Changing a minibinder at the surface of a bacterial Mrr domain protein

The target was a bacterial restriction endonuclease type IV Mrr domain-containing protein.

Target sequence: MANPSRDKGTRMETTAKRYLQASGWPQADRQPLRGDRDQGDLVVSRIPLIIAEVKYRDHAFSDAQLGRWLEETEREAVHAGADLGVLIVARKGVRVENWDAVMAANDWMLLLSGDEVLPTDAPWALRASLADWSRMALAWVEGLT

Starting binder: SYPVYSIEPVLRFVAMTRAEREARVAELKREHDELIAELGPDDPESKQFGSIVNTYDQLNEALSRKDDAAQ

Here is the predicted structure of the unmutated complex.
């Protein structure tokens, strides 16, 4: 059998997409493959532009791995010109609403306060359930209009 | 490279009143001072905690501006 791991990644992206579509992001869609640049796996919103990276746990891994995935997500958000990037961590045997959503602390402050908090450098992150992230991000987007 | 924490304490903080948030920030600043006294200001643990305290302090300031605007 060719590439079961790649098929799992695509399946997890589709599962996350469908959940987001059902939970308030009807325009959520998979990113088309383009050029050599990675711009994330999903577009969650177009205005504001929110992209998501979807990773899944195959094996036990450390917080250092989460950090590297988040750095990748942030780089992809920059490449996409996105207003936010979120790392979604899928877990086998876990309902999609309970997957992890991870962003850097400063991005969470934006969602929670509506202001661009001027950091000090805050090299740490917060994790929430995907359901909680979706609710908070929707509230933030609605506050912009 | 990124320590990752639960959002839950932050959500509890957001749900507090302004007076409660100010008290919580003051408490966190005291805990930071104690950590500095124990470990020194340059210890990675002291610096990490200081960054967290600064974030809570800034979040309180932003939430307080939002509260004022809603009046």
């Amino acid at each position: 059998m060719a590439n079961p791991s790649r098929d799992k990644g695509t399946r997890m992206e589709t599962t996350a997409k469908r959940y987001l579509q059902a939970s308030g992001w009807p325009q959520a869609d998979r990113q088309p493959l383009r050029g050599d640049r990675d711009q994330g796996d999903l577009v969650v919103s177009r205005i504001p532009l929110i992209i998501a990276e979807v990773k899944y746990r195959d094996h036990a891994f450390s917080d250092a791995q989460l950090g590297r995935w988040l750095e990748e997500t942030e780089r992809e958000a920059v490449h996409a010109g996105a207003d936010l990037g979120v790392l979604i961590v899928a877990r086998k045997g876990v309902r999609v609403e309970n997957w992890d959503a991870v962003m850097a602390a400063n991005d969470w402050m934006l969602l929670l306060s509506g202001d661009e908090v001027l950091p000090t450098d805050a090299p740490w992150a917060l994790r929430a359930s995907l359901a909680d992230w979706s609710r908070m991000a929707l509230a933030w987007v609605e506050g912009l209009t | 490279s990124y320590p990752v924490y639960s959002i839950e304490p932050v959500l509890r903080f957001v749900a507090m009143t302004r007076a409660e948030r100010e008290a919580r920030v003051a408490e966190l600043k005291r805990e930071h001072d104690e950590l500095i006294a124990e470990l020194g200001p340059d210890d990675p643990e002291s610096k990490q905690f200081g960054s967290i305290v600064n974030t809570y302090d800034q979040l309180n300031e932003a939430l307080s501006r939002k509260d004022d605007a809603a009046q």

All structures and binding effects described here were computed, and none was measured.

The first design put tryptophan in place of Ile7 and arginine in place of Ala62, and was predicted to bind far more weakly. Ile7, in the binder's first helix, had rested against target Trp108, Leu126, Arg127 and Ala128. Tryptophan reached Leu112 and Met136 as well, while the arginine, in the third helix, hydrogen-bonded to the target backbone at Glu116. The added contacts did not explain the loss, though a large, partly polar ring may have suited this greasy patch poorly.

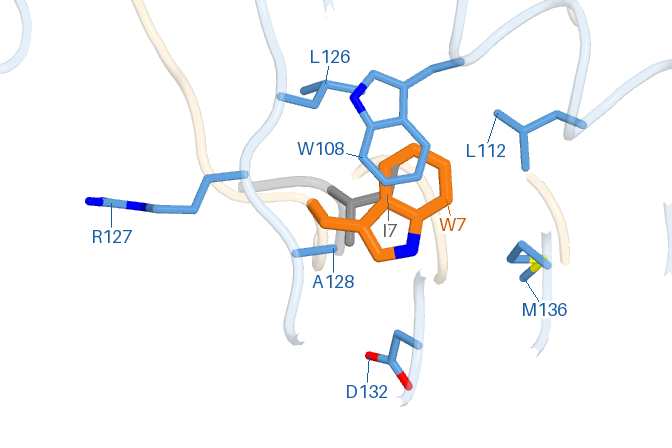
Tryptophan (orange) in place of Ile7 (gray), with target residues in blue, including Trp108, Leu126 and Met136. Only one of the repeated predictions is pictured each time, with dashes for its possible hydrogen bonds; the description keeps to bonds found in a majority of the models.

With phenylalanine in place of Pro3 and tyrosine in place of Ile7, the design came out far behind in the prediction. Position 3, on the binder's strand, kept its backbone hydrogen bond to target Ala125 but left Trp124. Tyrosine met the same target residues as tryptophan had, again bringing a polar group into oily surroundings, a possible cost.

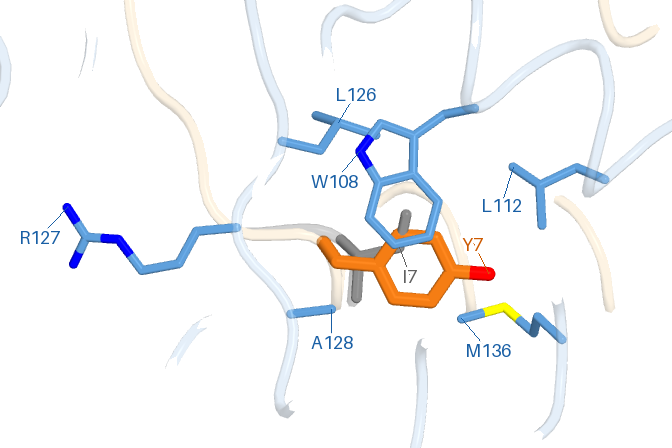
Tyrosine in place of Ile7, beside target Trp108, Leu112 and Met136.

Glutamate in place of Tyr2, with tyrosine in place of Leu59, was predicted to be damaging. From its loop, Tyr2 had spread across target Gly67, Leu70, Pro123, Trp124 and Ala125. Glutamate retained only Pro123, and its charge may have been unwelcome near target Glu71. Tyr59, in the third helix, stayed against target Met109 and hydrogen-bonded to the Ala105 backbone. Either change could have been responsible.

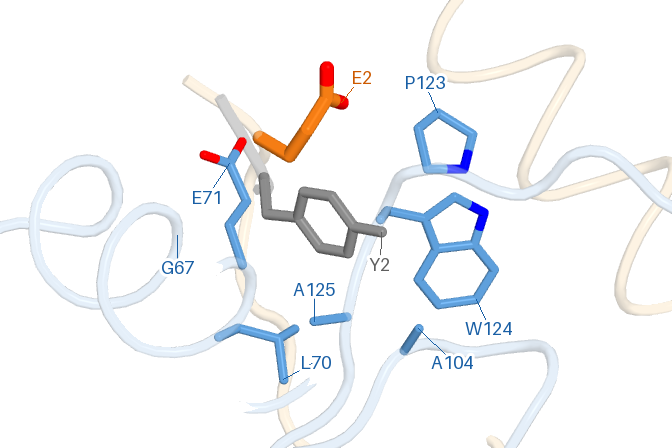
Glutamate in place of Tyr2, near target Leu70, Glu71 and Pro123.

Aspartate in place of Asn54 and lysine in place of Arg65, both in the third helix, were predicted to be harmless. Asn54 had only grazed target Thr120, whereas Arg65 had formed a salt bridge with target Asp115. Neither replacement held a lasting contact, suggesting that the bridge contributed little.

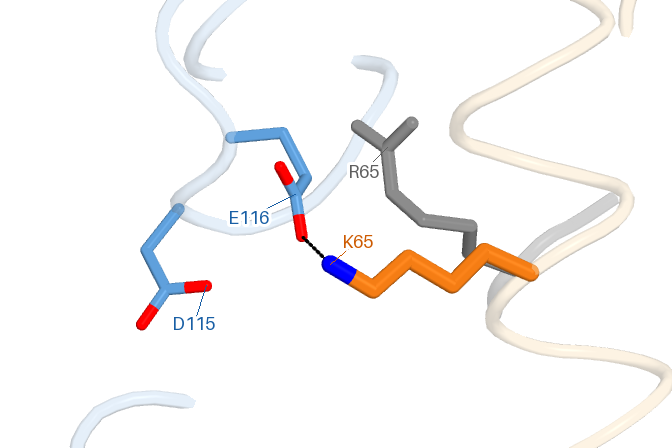
Lysine in place of Arg65, with target Asp115 and Glu116.

Next came phenylalanine in place of Ile7 and leucine in place of Val14, a pair predicted to be tolerated. Phenylalanine met the same target residues as the other rings, while position 14, also in the first helix, loosened its hold on target Leu112. A wholly nonpolar ring could apparently fit at position 7, although the differing partner changes blurred the comparison.

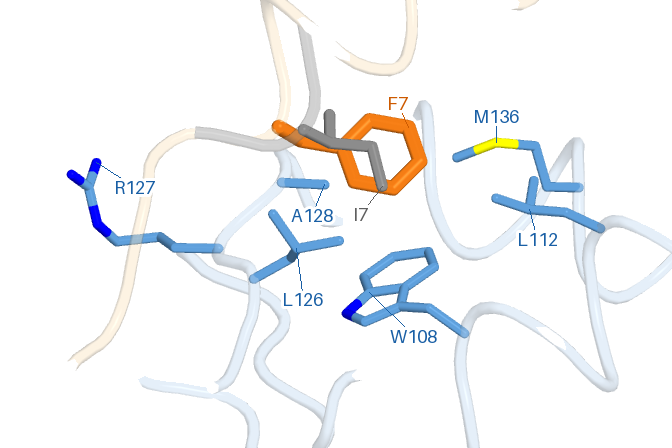
Phenylalanine in place of Ile7, among target Trp108, Leu126 and Met136.

Predicted binding hardly moved with valine in place of Tyr2 and phenylalanine in place of Leu63. Valine kept only target Pro123 and Trp124, while Phe63, in the third helix, added target Leu112 to the existing contact with Ser113. Either the broad reach of Tyr2 was dispensable or the new ring made up for it.

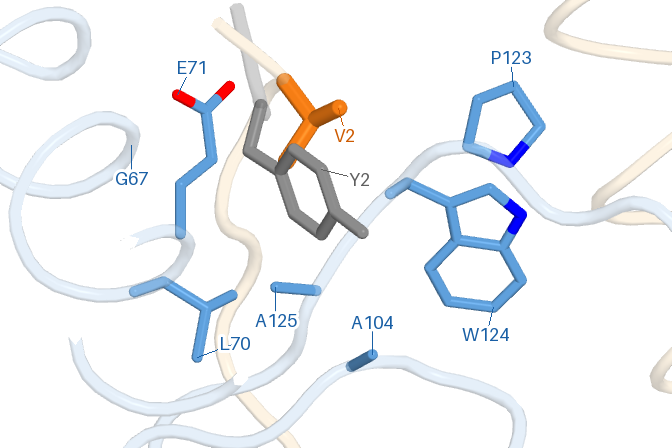
Valine in place of Tyr2, near target Pro123 and Trp124.

A design with leucine in place of Gln58 and glycine in place of Ala62 came out level in the prediction. Before and after, these third-helix positions merely brushed the target, 58 around Val117 and Thr120, and 62 at Ser113 and Asp115. There was probably little to lose.

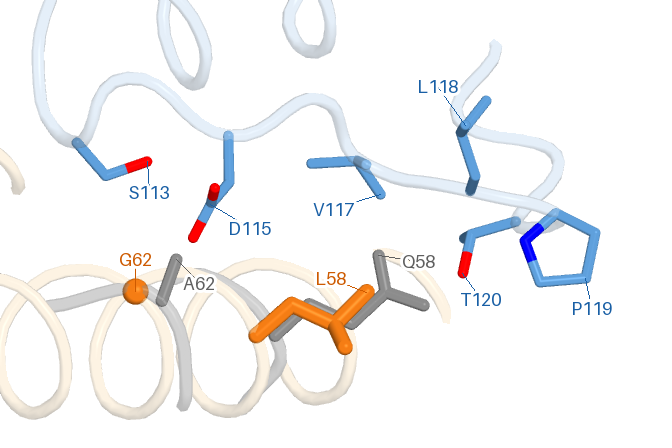
Leucine in place of Gln58 and glycine in place of Ala62, along target Ser113, Asp115, Val117 and Thr120.

Tyrosine in place of Ser51, together with asparagine in place of Arg65, was predicted to be tolerated. In the third helix, position 51 traded a hydrogen bond to target Trp124 for contact with Ala122, and the salt bridge to target Asp115 disappeared. Neither polar link seemed essential.

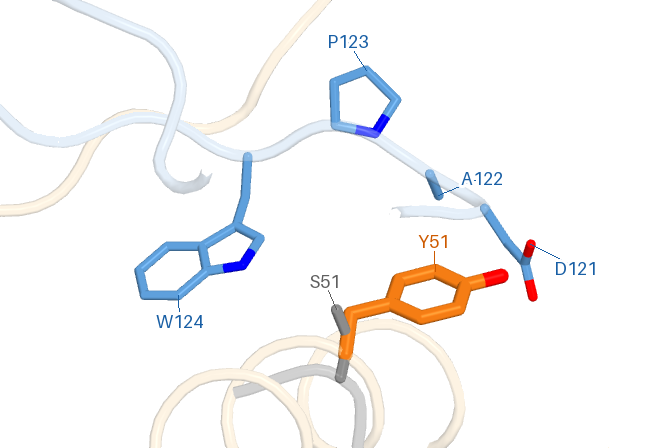
Tyrosine in place of Ser51, beside target Ala122 and Trp124.

With phenylalanine in place of Gln48 and serine in place of Thr55, the binder was predicted to bind about as well as the current lead. Both sat in the third helix. Phe48 settled against target Pro123 and Trp124, which glutamine had only skimmed. Ser55 gave up target Met109 but hydrogen-bonded to Trp124, so gains and losses may have cancelled.

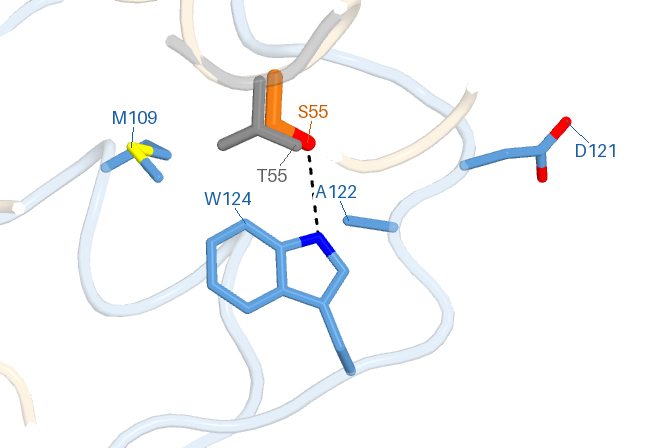
Serine in place of Thr55, with target Met109 and Trp124.

Arginine in place of Leu59 and leucine in place of Lys66 were predicted to be very harmful. Arginine still lay against target Met109, and position 66, farther along the helix, remained only marginally near target Ser113. Putting a charge against methionine, where leucine had offered a nonpolar match, was a plausible cause.

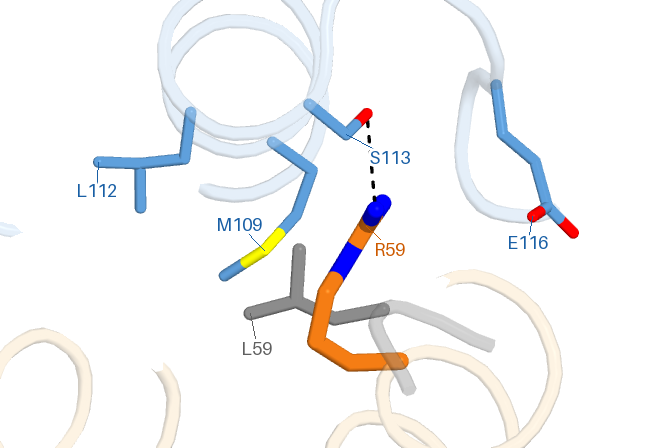
Arginine in place of Leu59, near target Met109 and Leu112.

Lysine in place of Tyr2, with asparagine in place of Gln58, left predicted binding essentially unchanged. Lysine lost target Gly67, Leu70 and Ala125 but formed a salt bridge with Glu74, and Asn58 hydrogen-bonded to the backbone of target Leu118. Positive charge seemed acceptable beside this acidic stretch of the target.

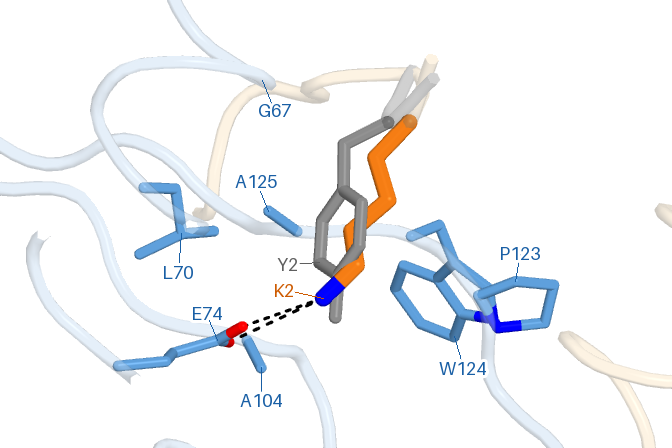
Lysine in place of Tyr2, with target Glu74, Pro123 and Trp124.

A design with glycine in place of Val10 and valine in place of Leu59 was predicted to bind much worse. Val10, in the first helix, had touched target Leu126, and Leu59 had touched target Met109. The new complex could not be modelled reliably, so its contacts were unknown. Both changes removed nonpolar bulk and introduced residues less suited to helices, which may have undermined the interface or the fold.

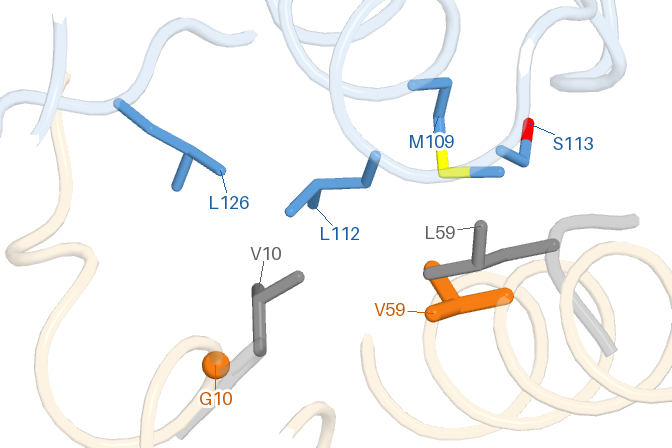
Valine in place of Leu59 and glycine in place of Val10, with target Met109 and Leu126.

Lysine in place of Pro3, with asparagine in place of Gln58, came out ahead in the prediction. Unlike proline, lysine has a backbone NH to donate, and position 3 now hydrogen-bonded to the target backbone at Pro123 as well as Ala125, though it left Trp124. Asn58 leaned on target Leu118 and bonded to its backbone, while binder Tyr2 gained target Glu71 and Glu74. Better strand pairing may have helped, but neither change was tested alone. Both were carried forward as the current lead.

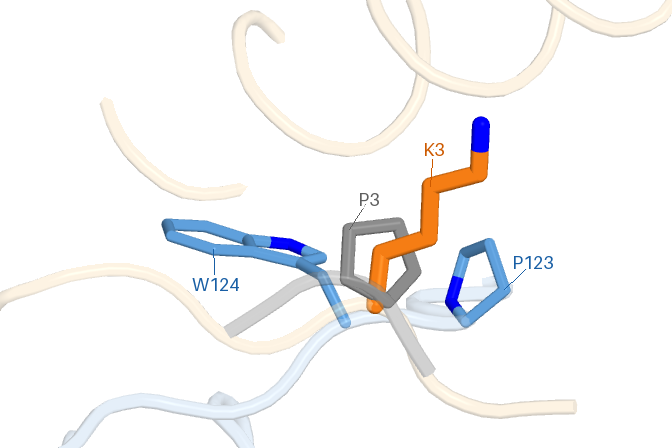
Lysine in place of Pro3, beside target Pro123 and Trp124.

Alanine in place of Lys3 and proline in place of Val14 gave a design predicted to bind far more weakly. Alanine preserved the strand's backbone bonds and proline still touched target Leu112, so the contacts offered no explanation. Proline breaks the hydrogen bonding within a helix and may have distorted the binder's first one.

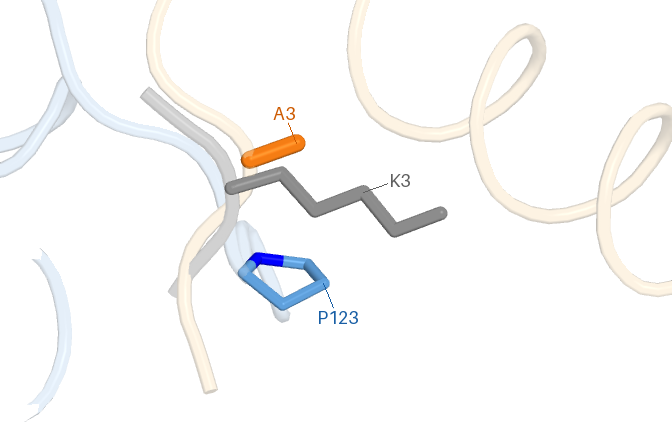
Alanine in place of Lys3, next to target Pro123.

Aspartate in place of Glu8 and glutamate in place of Lys66 were predicted to be harmless. The shorter acid in the first helix no longer sat close to the like charge of target Asp132. Position 66 lost a hydrogen bond to the backbone of target Ser113, while binder Arg65 regained its bridge to target Asp115. These polar interactions appeared minor or offsetting.

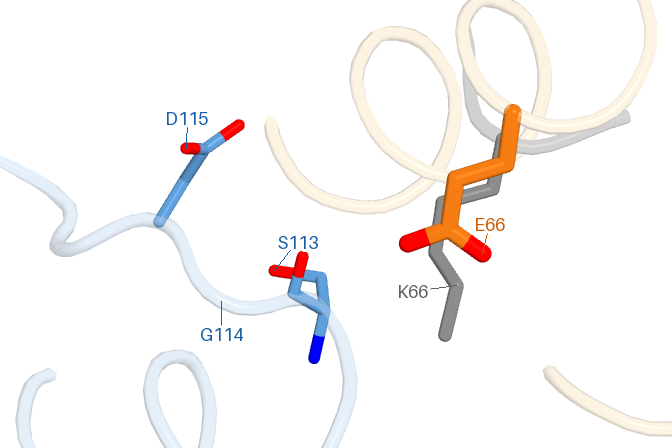
Glutamate in place of Lys66, near target Ser113 and Asp115.

The prediction put glutamate in place of Val4, with methionine in place of Ile7, behind the current lead. On the strand, Val4 had nestled against target Leu66 and Ala125. Glutamate formed a salt bridge with target Arg127 but lost Ala125 and approached the negative Asp63. Methionine kept isoleucine's partners and added target Leu112 and Met136. Charge repulsion or methionine's flexibility could have outweighed the gains.

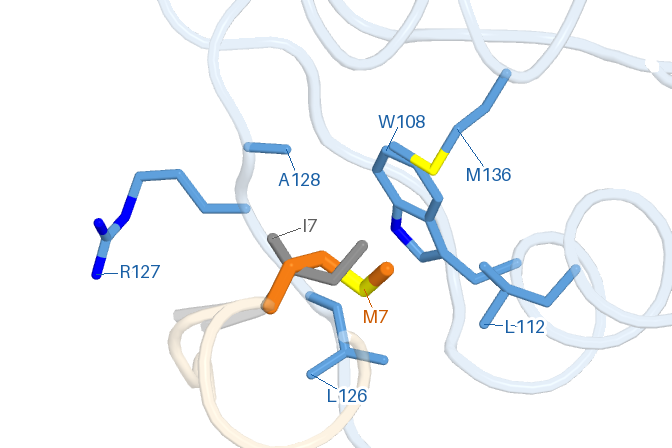
Methionine in place of Ile7, among target Trp108, Leu112, Leu126 and Met136.

Leucine in place of Gln48 and phenylalanine in place of Thr55 were predicted to be advantageous. Leu48 made firm contact with target Trp124. Phe55 gave up threonine's hydrogen bonds to target Thr120 and Trp124, but lay against Ala105, Met109 and Trp124. Binder Leu59 also reached target Leu112, while Asn58 lost its backbone bond to target Leu118. Fuller coverage of this nonpolar surface probably drove the gain, with the credit undivided between the changes. Both joined the current lead.

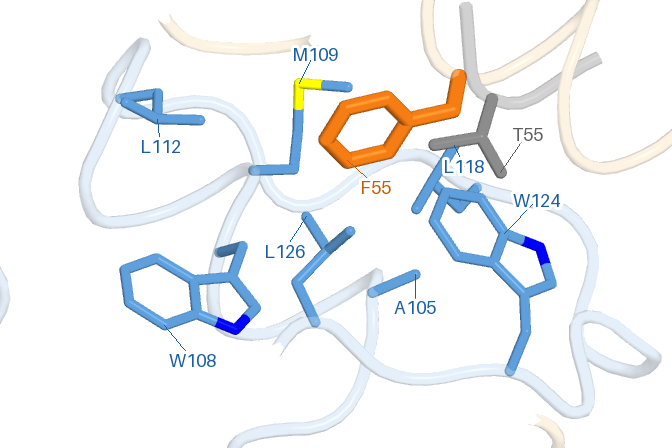
Phenylalanine in place of Thr55, with target Ala105, Met109 and Trp124.

With proline in place of Lys3 and lysine in place of Glu38, the design was predicted to bind about equally well. Position 38, in the second helix, stayed clear of the target. Proline recovered target Trp124 but lost the backbone bond to Pro123, and binder Tyr2 left target Glu71 and Glu74. Lys3 therefore seemed unnecessary in this setting, and the current lead stood.

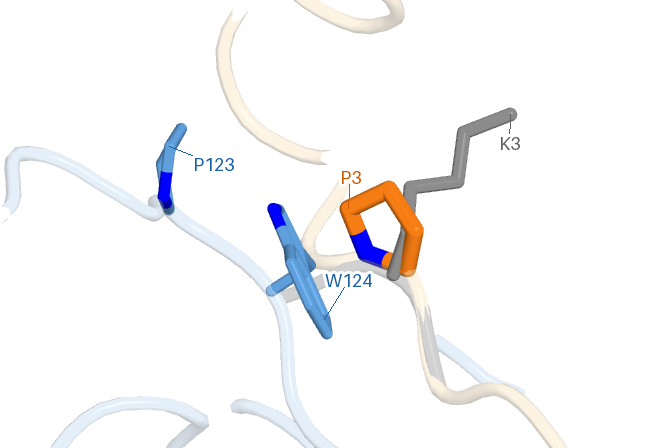
Proline in place of Lys3, beside target Pro123 and Trp124.

The best design overall carried Lys3, Leu48, Phe55 and Asn58. It was predicted to bind more tightly than the starting binder, with a confidently modelled interface.

Final binder: SYKVYSIEPVLRFVAMTRAEREARVAELKREHDELIAELGPDDPESKLFGSIVNFYDNLNEALSRKDDAAQ

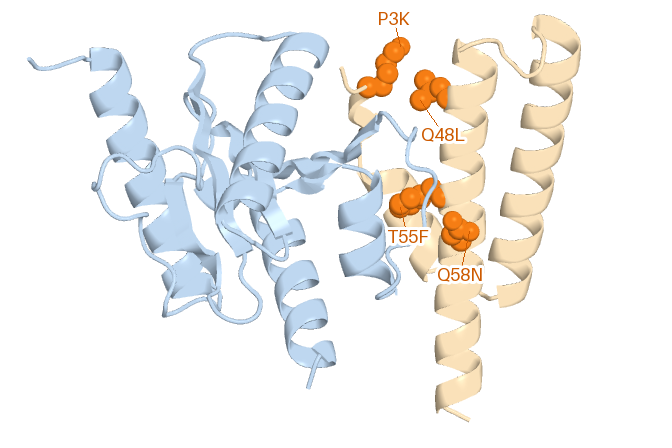
The final complex, with the target in pale blue, the binder in pale orange and side chains differing from the start as orange spheres.

For this target, the predictions favored a binder strand, residues 3 to 5, paired with the target backbone from Pro123 to Arg127, with nonpolar side chains alongside. In the first helix, that meant isoleucine or phenylalanine at 7, with Val10 and Leu11, facing target Trp108, Leu126 and Met136. In the third, it meant Leu48, Ile52, Phe55 and Leu59 covering target Trp124, Met109 and Leu112. Binder positions 2, 51, 58, 65 and 66 allowed more variety.

The predictions argued against tryptophan or tyrosine at binder position 7, glutamate at 2 or 4, glycine at 10, proline at 14, and tyrosine, arginine or valine at 59, though each was seen only alongside another change. Overall, they favored well-fitted nonpolar side chains on intact helices over extra salt bridges.